The target is a Bet v I/Major latex protein domain-containing protein.

Target sequence: MALSGGGNNNSYKLETVEAEVEIKSNADKLYKVFSNQHHAFPKASSDHVHDVVVHEGDWETSGSIKLWTYTADGNVEIFKEKVEIDEANKWVSFTALEGHVLEQYRSYKIIFQVTPKSGGGGLVKITIHYGKLNDNDPPPHKYLRFAINVVHDMDAHLLKE

Starting minibinder sequence: SSLTAADLLIRIARKLLKKPPNEKIIQSLKSIRREFRKLLKFKRGELSKKEIKDIESNLKDISKVVAAN

Here is the predicted structure of the unmutated complex.
Amino acid sequence: MALSGGGNNNSYKLETVEAEVEIKSNADKLYKVFSNQHHAFPKASSDHVHDVVVHEGDWETSGSIKLWTYTADGNVEIFKEKVEIDEANKWVSFTALEGHVLEQYRSYKIIFQVTPKSGGGGLVKITIHYGKLNDNDPPPHKYLRFAINVVHDMDAHLLKE
Amino acid sequence: SSLTAADLLIRIARKLLKKPPNEKIIQSLKSIRREFRKLLKFKRGELSKKEIKDIESNLKDISKVVAAN
């Protein structure tokens, strides 16, 4: 009974932070970039995303694994992720397999869901599901800010096209 | 693994070193320098001889750019 909890870590708790970002560009185009055109990010968001490479699969297939490098709060980080795509509901998720994010969190998944608005543009809901490694670690607001900045950069990029 | 991360950081460092430096590029280069130092200190045995040479070469070039700016 005493060992039924699998040891003494608090990563059993899953927590969530969310943000919403209004976009002015075409929502379907923005969704397409976030779901299967990740190679566009180093140019579109060059202040934040430095490179994306395919580790397994390809740019378009759900379940593919990609390696990202980016700057968040002044630090260059590595992120290996598995992408899951739900085109019917217009969301895409990135589940951490390796990277700096896993130095603070046992588990980490970031989800972007795009909702078009009738007058043009749309709304991007950003959700991070995470498990802390330590109770004292802060929620991943750093990564939420990073994600917000990347959405804004891609929105601006698409408006120029 | 750390080998894949090392290769990516080497590539990014080379890319940034080719650009005219600005505040953001310098900040990113300093961050990569810290990551390279951690790799050499804690993960050296996981790095190939070529990766070590490339990291040491990049460290020298990064330090020149940072000192000049």

All structures here are predictions, and every binding outcome is inferred from them rather than measured.

The first variant is R34->Y, in the binder's second helix, where the arginine hydrogen-bonds to target N75. The modelled interface holds about level, and the starting design remains the incumbent, meaning the best so far. Tyrosine finds no lasting contact with the target, which suggests that the bond to N75 is dispensable.

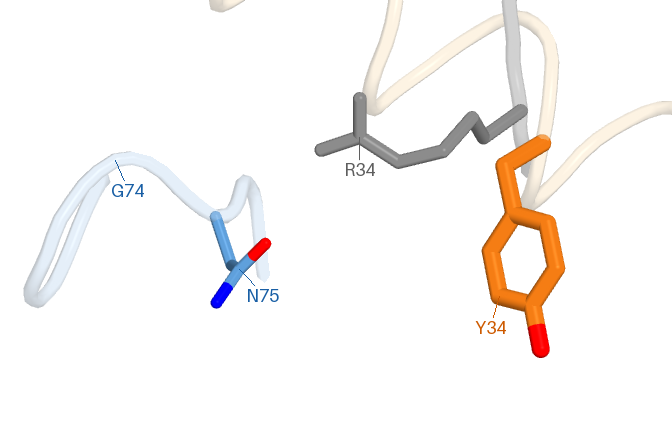
R34->Y beside target G74 and N75, with the old side chain gray, the new one orange and target residues blue. Here and below, any dashes link polar atoms that lie close in one sampled model; only those that persist from model to model count as bonds in the text.

L9->P changes a leucine in the binder's first helix that rests against target I78. The modelled interface deteriorates sharply, and the binder can no longer be placed reliably. Proline lacks the backbone NH that a helix uses for hydrogen bonding, so it probably distorts the helix as well as removing a hydrophobic contact.

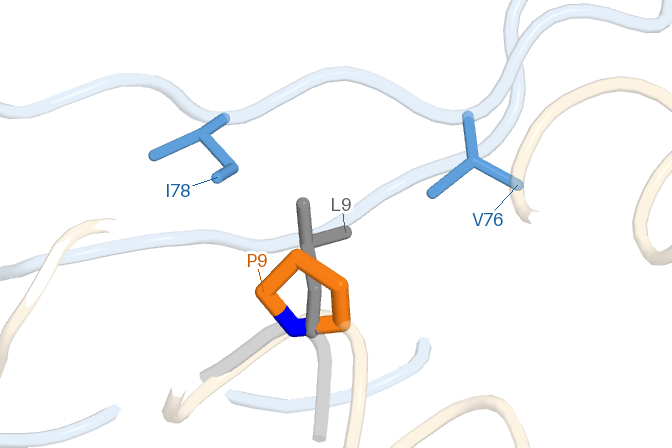
L9->P, shown with target V76 and I78.

Also in helix 1, R11->H replaces an arginine that forms a salt bridge with target D51. This is predicted to diminish binding greatly. No dependable binding geometry emerges, so there are no contacts to explain the result. The histidine ring itself may be poorly accommodated, quite apart from any loss of the bridge.

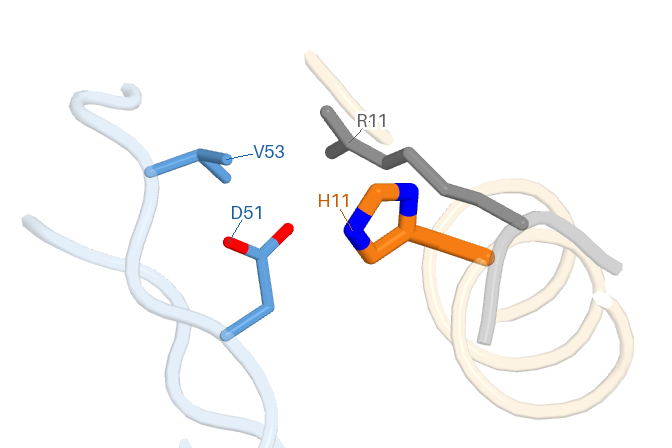
R11->H near target D51 and V53.

I32->R puts arginine in helix 2, where the isoleucine lies against target V76. Predicted binding falls steeply, and the binder's position on the target becomes uncertain. A long, charged side chain is probably a poor partner for valine, which offers nothing to compensate for burying a charge.

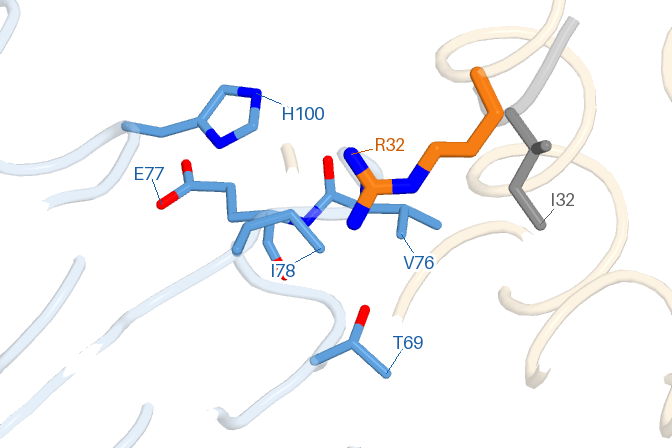
I32->R overlaid on the incumbent's pose, with target T69, V76, E77, I78 and H100.

In the binder's N-terminal loop, T4->S removes a methyl group from a threonine that contacts target L67. The modelled interface is about as good as before, so the incumbent stays. Serine only grazes L67. Elsewhere, binder S28 gains a hydrogen bond to target T71 while binder A5 loses contact with target I78, and these shifts may offset each other.

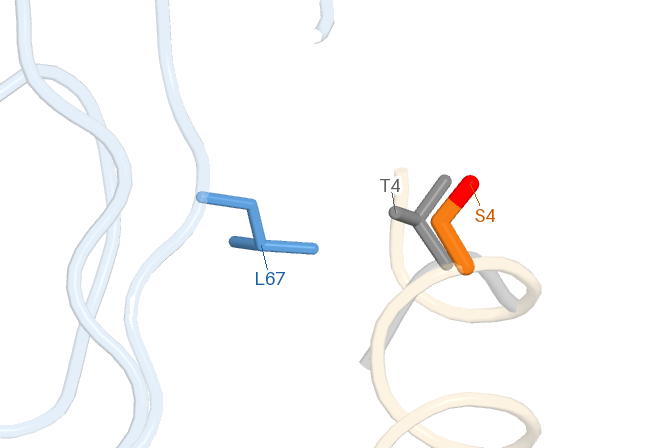
T4->S next to target L67.

S28->N lengthens a helix 2 serine that only just reaches target T71 and V76. The modelled interface improves greatly, and this variant becomes the incumbent. Asparagine hydrogen-bonds to T71 and settles against V76. Its extra reach likely closes a gap, bringing an amide to the threonine while covering part of the valine.

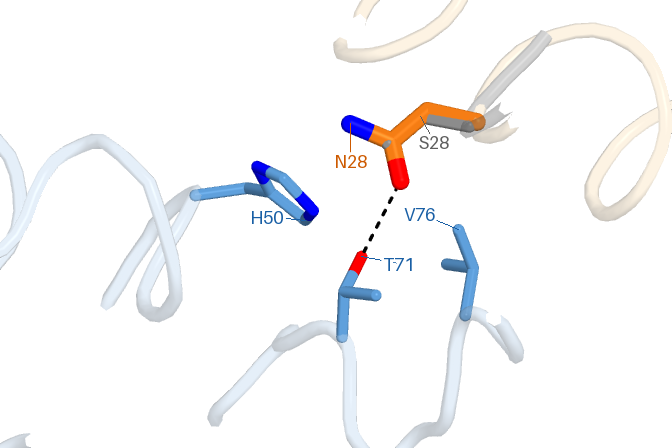
S28->N among target H50, T71 and V76.

With N28 carried forward, A5->V enlarges a helix 1 alanine that sits against target I78. The mutation is predicted to diminish binding and is dropped. Valine touches the same residue, so the contacts alone give no explanation. Its branched side chain may fit less comfortably, or its weaker preference for helices may matter.

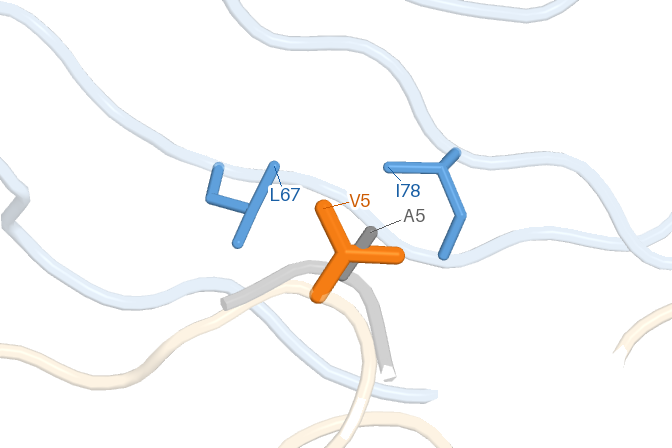
A5->V with target L67 and I78.

S2->P alters a serine in the N-terminal loop that brushes target H55. It is predicted to boost binding, so P2 joins N28 in the incumbent. The proline ring lies against H55, and binder L8 picks up a contact with target V53. Proline's rigidity, apparently harmful within helix 1, may help here by holding a flexible end against the target.

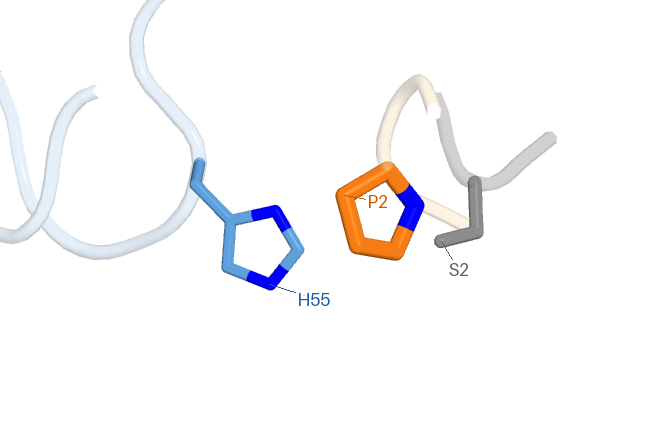
S2->P alongside target H55.

In helix 2, E35->H replaces a glutamate that both leans on target H100 and hydrogen-bonds to it. The result is a large deterioration of the modelled interface. Histidine still touches H100, but now contacts target V76 and bonds to its backbone instead. Binder K15 gains a bond to the backbone of target H50, while binder L8 loses target V53. The new contacts apparently cannot replace the pairing of a carboxylate with H100.

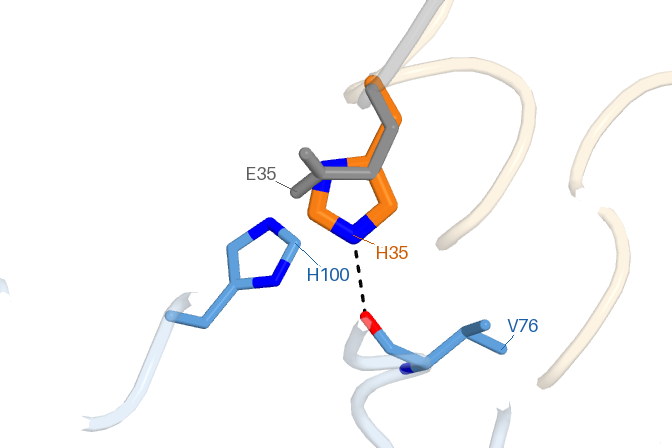
E35->H, shown with target V76 and H100.

L3->M swaps a loop leucine that nestles against target V53. Predicted binding hardly moves, and leucine stays. Methionine skims target V53, H55 and L67, and binder L8 loses its contact with V53. This position seems to tolerate a looser hydrophobic fit.

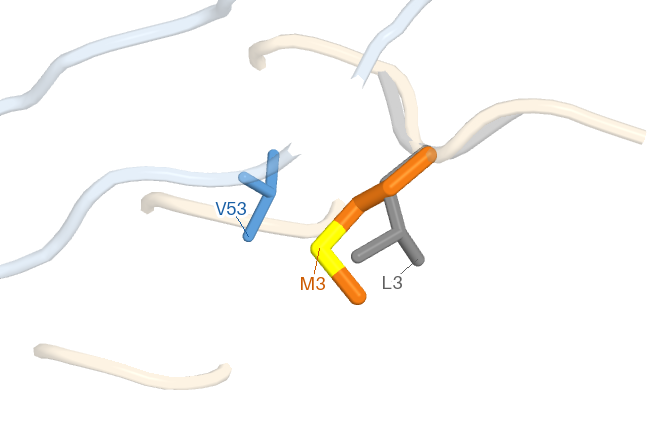
L3->M beside target V53.

I12->L changes the branching of a helix 1 residue in contact with target H50, D51 and T69. Here the modelled interface improves, and L12 enters the incumbent alongside P2 and N28. Leucine keeps H50 and exchanges the other partners for target V76, while binder L8 now also reaches target W68. Its shape may let the helix seat better on the target's strands, and its stronger helical preference could contribute.

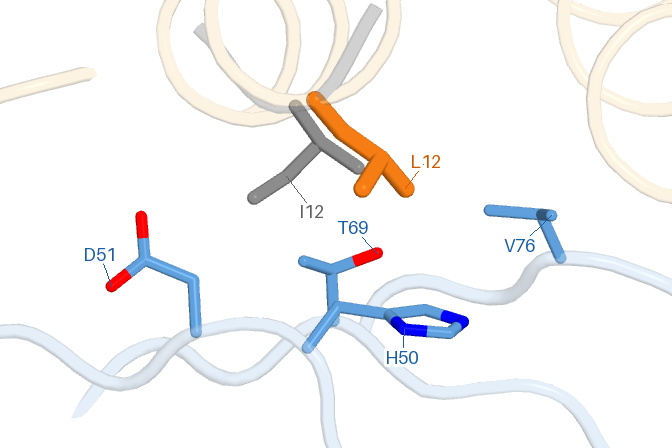
I12->L among target H50, D51, T69 and V76.

R34->V returns to the helix 2 arginine that hydrogen-bonds to target N75. There is no appreciable change in predicted binding, and the incumbent stands. Valine, like tyrosine earlier, makes no persistent target contact. That such different replacements are tolerated suggests this position contributes little.

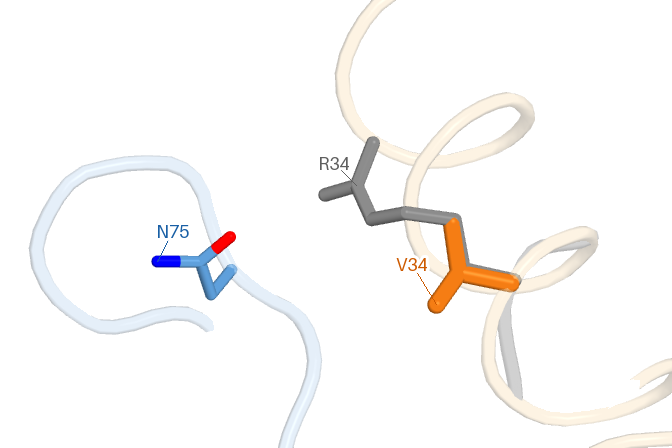
R34->V next to target N75.

Q27->M replaces a helix 2 glutamine lying over G74 in a target loop. The modelled interface comes out much the same, so glutamine is retained. Methionine covers G74 too, although binder L12 loses touch with target V76. Since glycine has no side chain, covering its backbone may depend little on the partner's polarity.

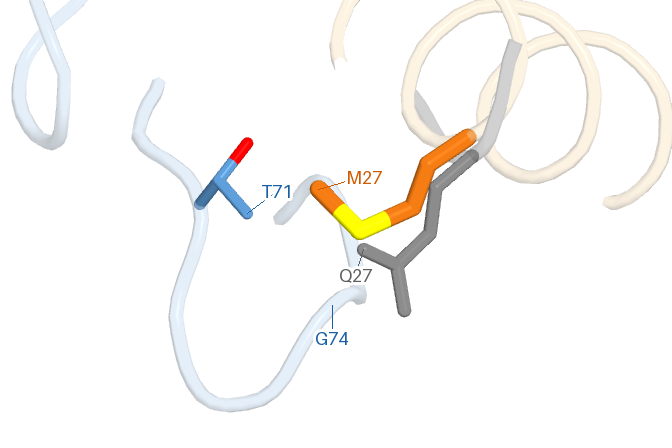
Q27->M with target T71 and G74.

A turn further along, S31->K changes a serine that fits against target N75 and V76 and hydrogen-bonds to the V76 backbone. This is predicted to diminish binding severely. Lysine still touches V76 but bonds to N75 instead. Binder Q27 loses target G74, and binder N28 loses its bond to target T71. The longer side chain probably prevents the close approach that these neighbours need.

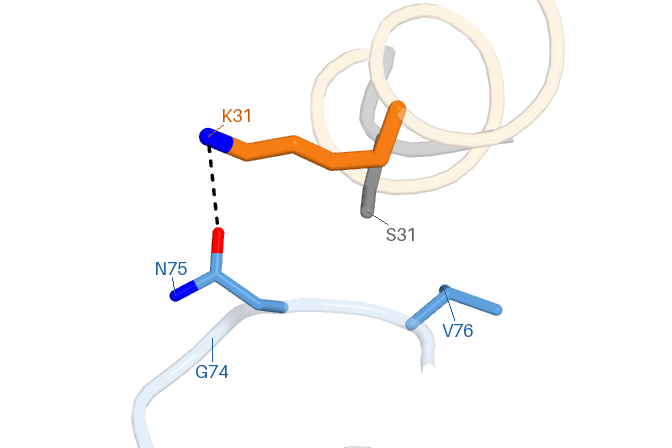
S31->K beside target G74, N75 and V76.

R11->N puts a short, neutral amide in place of the helix 1 arginine that pairs with target D51. Predicted binding is essentially unchanged, and the incumbent keeps arginine. Asparagine has no stable target contact, and binder L8 loses D51 as well. The salt bridge therefore looks optional, at least in this incumbent. The earlier histidine result may reflect that particular side chain or the weaker design it was made in.

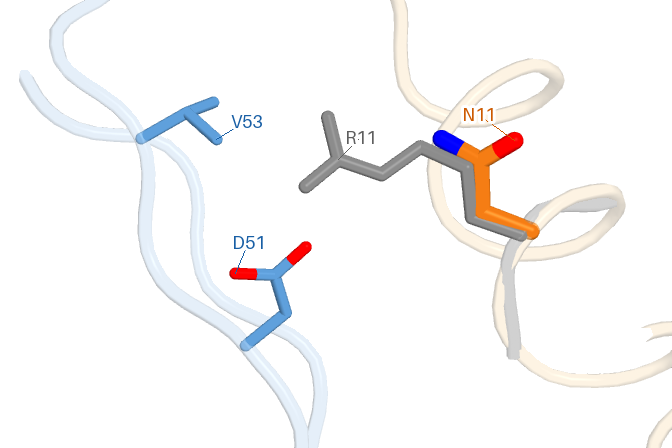
R11->N near target D51 and V53.

L8->K introduces a charge at a helix 1 leucine surrounded by target D51, V53, L67, W68 and T69. The modelled interface deteriorates badly, and the mutation is discarded. Lysine forms a salt bridge with D51 and touches target L67 and I78. Binder S1 gains a backbone hydrogen bond to target E98 and binder T4 meets L67, but binder P2, L3 and A5 lose target H55, V53 and I78, respectively. A charge in this largely hydrophobic patch seems to displace the whole N-terminal segment.

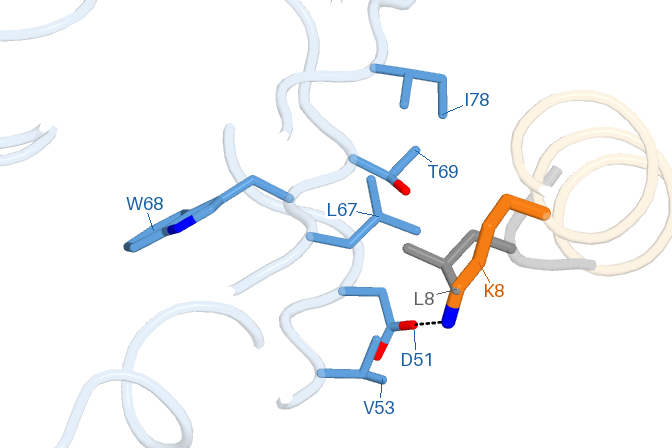
L8->K among target D51, V53, L67, W68, T69 and I78.

The best design overall carries S2->P + I12->L + S28->N and is predicted to bind far better than the start, with a confidently modelled interface.

Its sequence: SPLTAADLLIRLARKLLKKPPNEKIIQNLKSIRREFRKLLKFKRGELSKKEIKDIESNLKDISKVVAAN

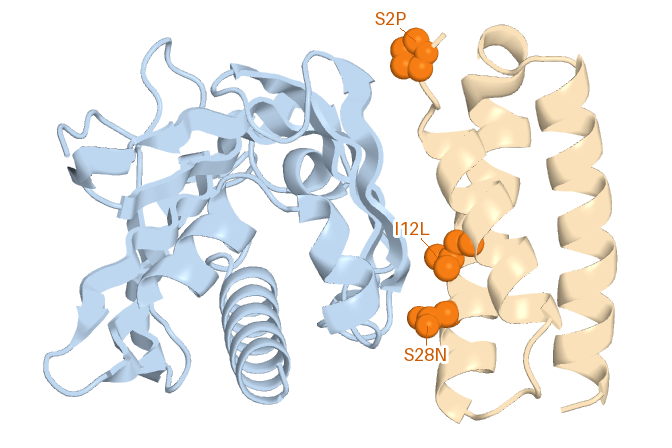
The final complex, with the target pale blue, the binder pale orange and the side chains changed by S2->P + I12->L + S28->N as orange spheres.

The predictions favor a binder that lays a hydrophobic helix face across the target's strands. On helix 1, that means leucine at 8 over target V53, L67, W68 and T69, leucine at 12 against target H50 and V76, and a small alanine at 5 with leucine at 9 beside target I78. In the preceding loop, proline at 2 suits target H55.

On helix 2, they favor compact polar residues where the chains come close: asparagine at 28 bonding to target T71, and serine at 31 bonding to the backbone of target V76. Isoleucine at 32 provides a hydrophobic partner for that valine, and glutamate at 35 pairs with target H100.

Binder positions 3, 4, 27 and 34 tolerate the replacements tried, and position 11 accepts asparagine. The predictions argue against long, positively charged side chains at 8, 31 or 32, proline at 9, valine at 5, and histidine at 11 or 35. At 8, 31 and 35, a new hydrogen bond or salt bridge does not make up for disturbing the modelled fit already there.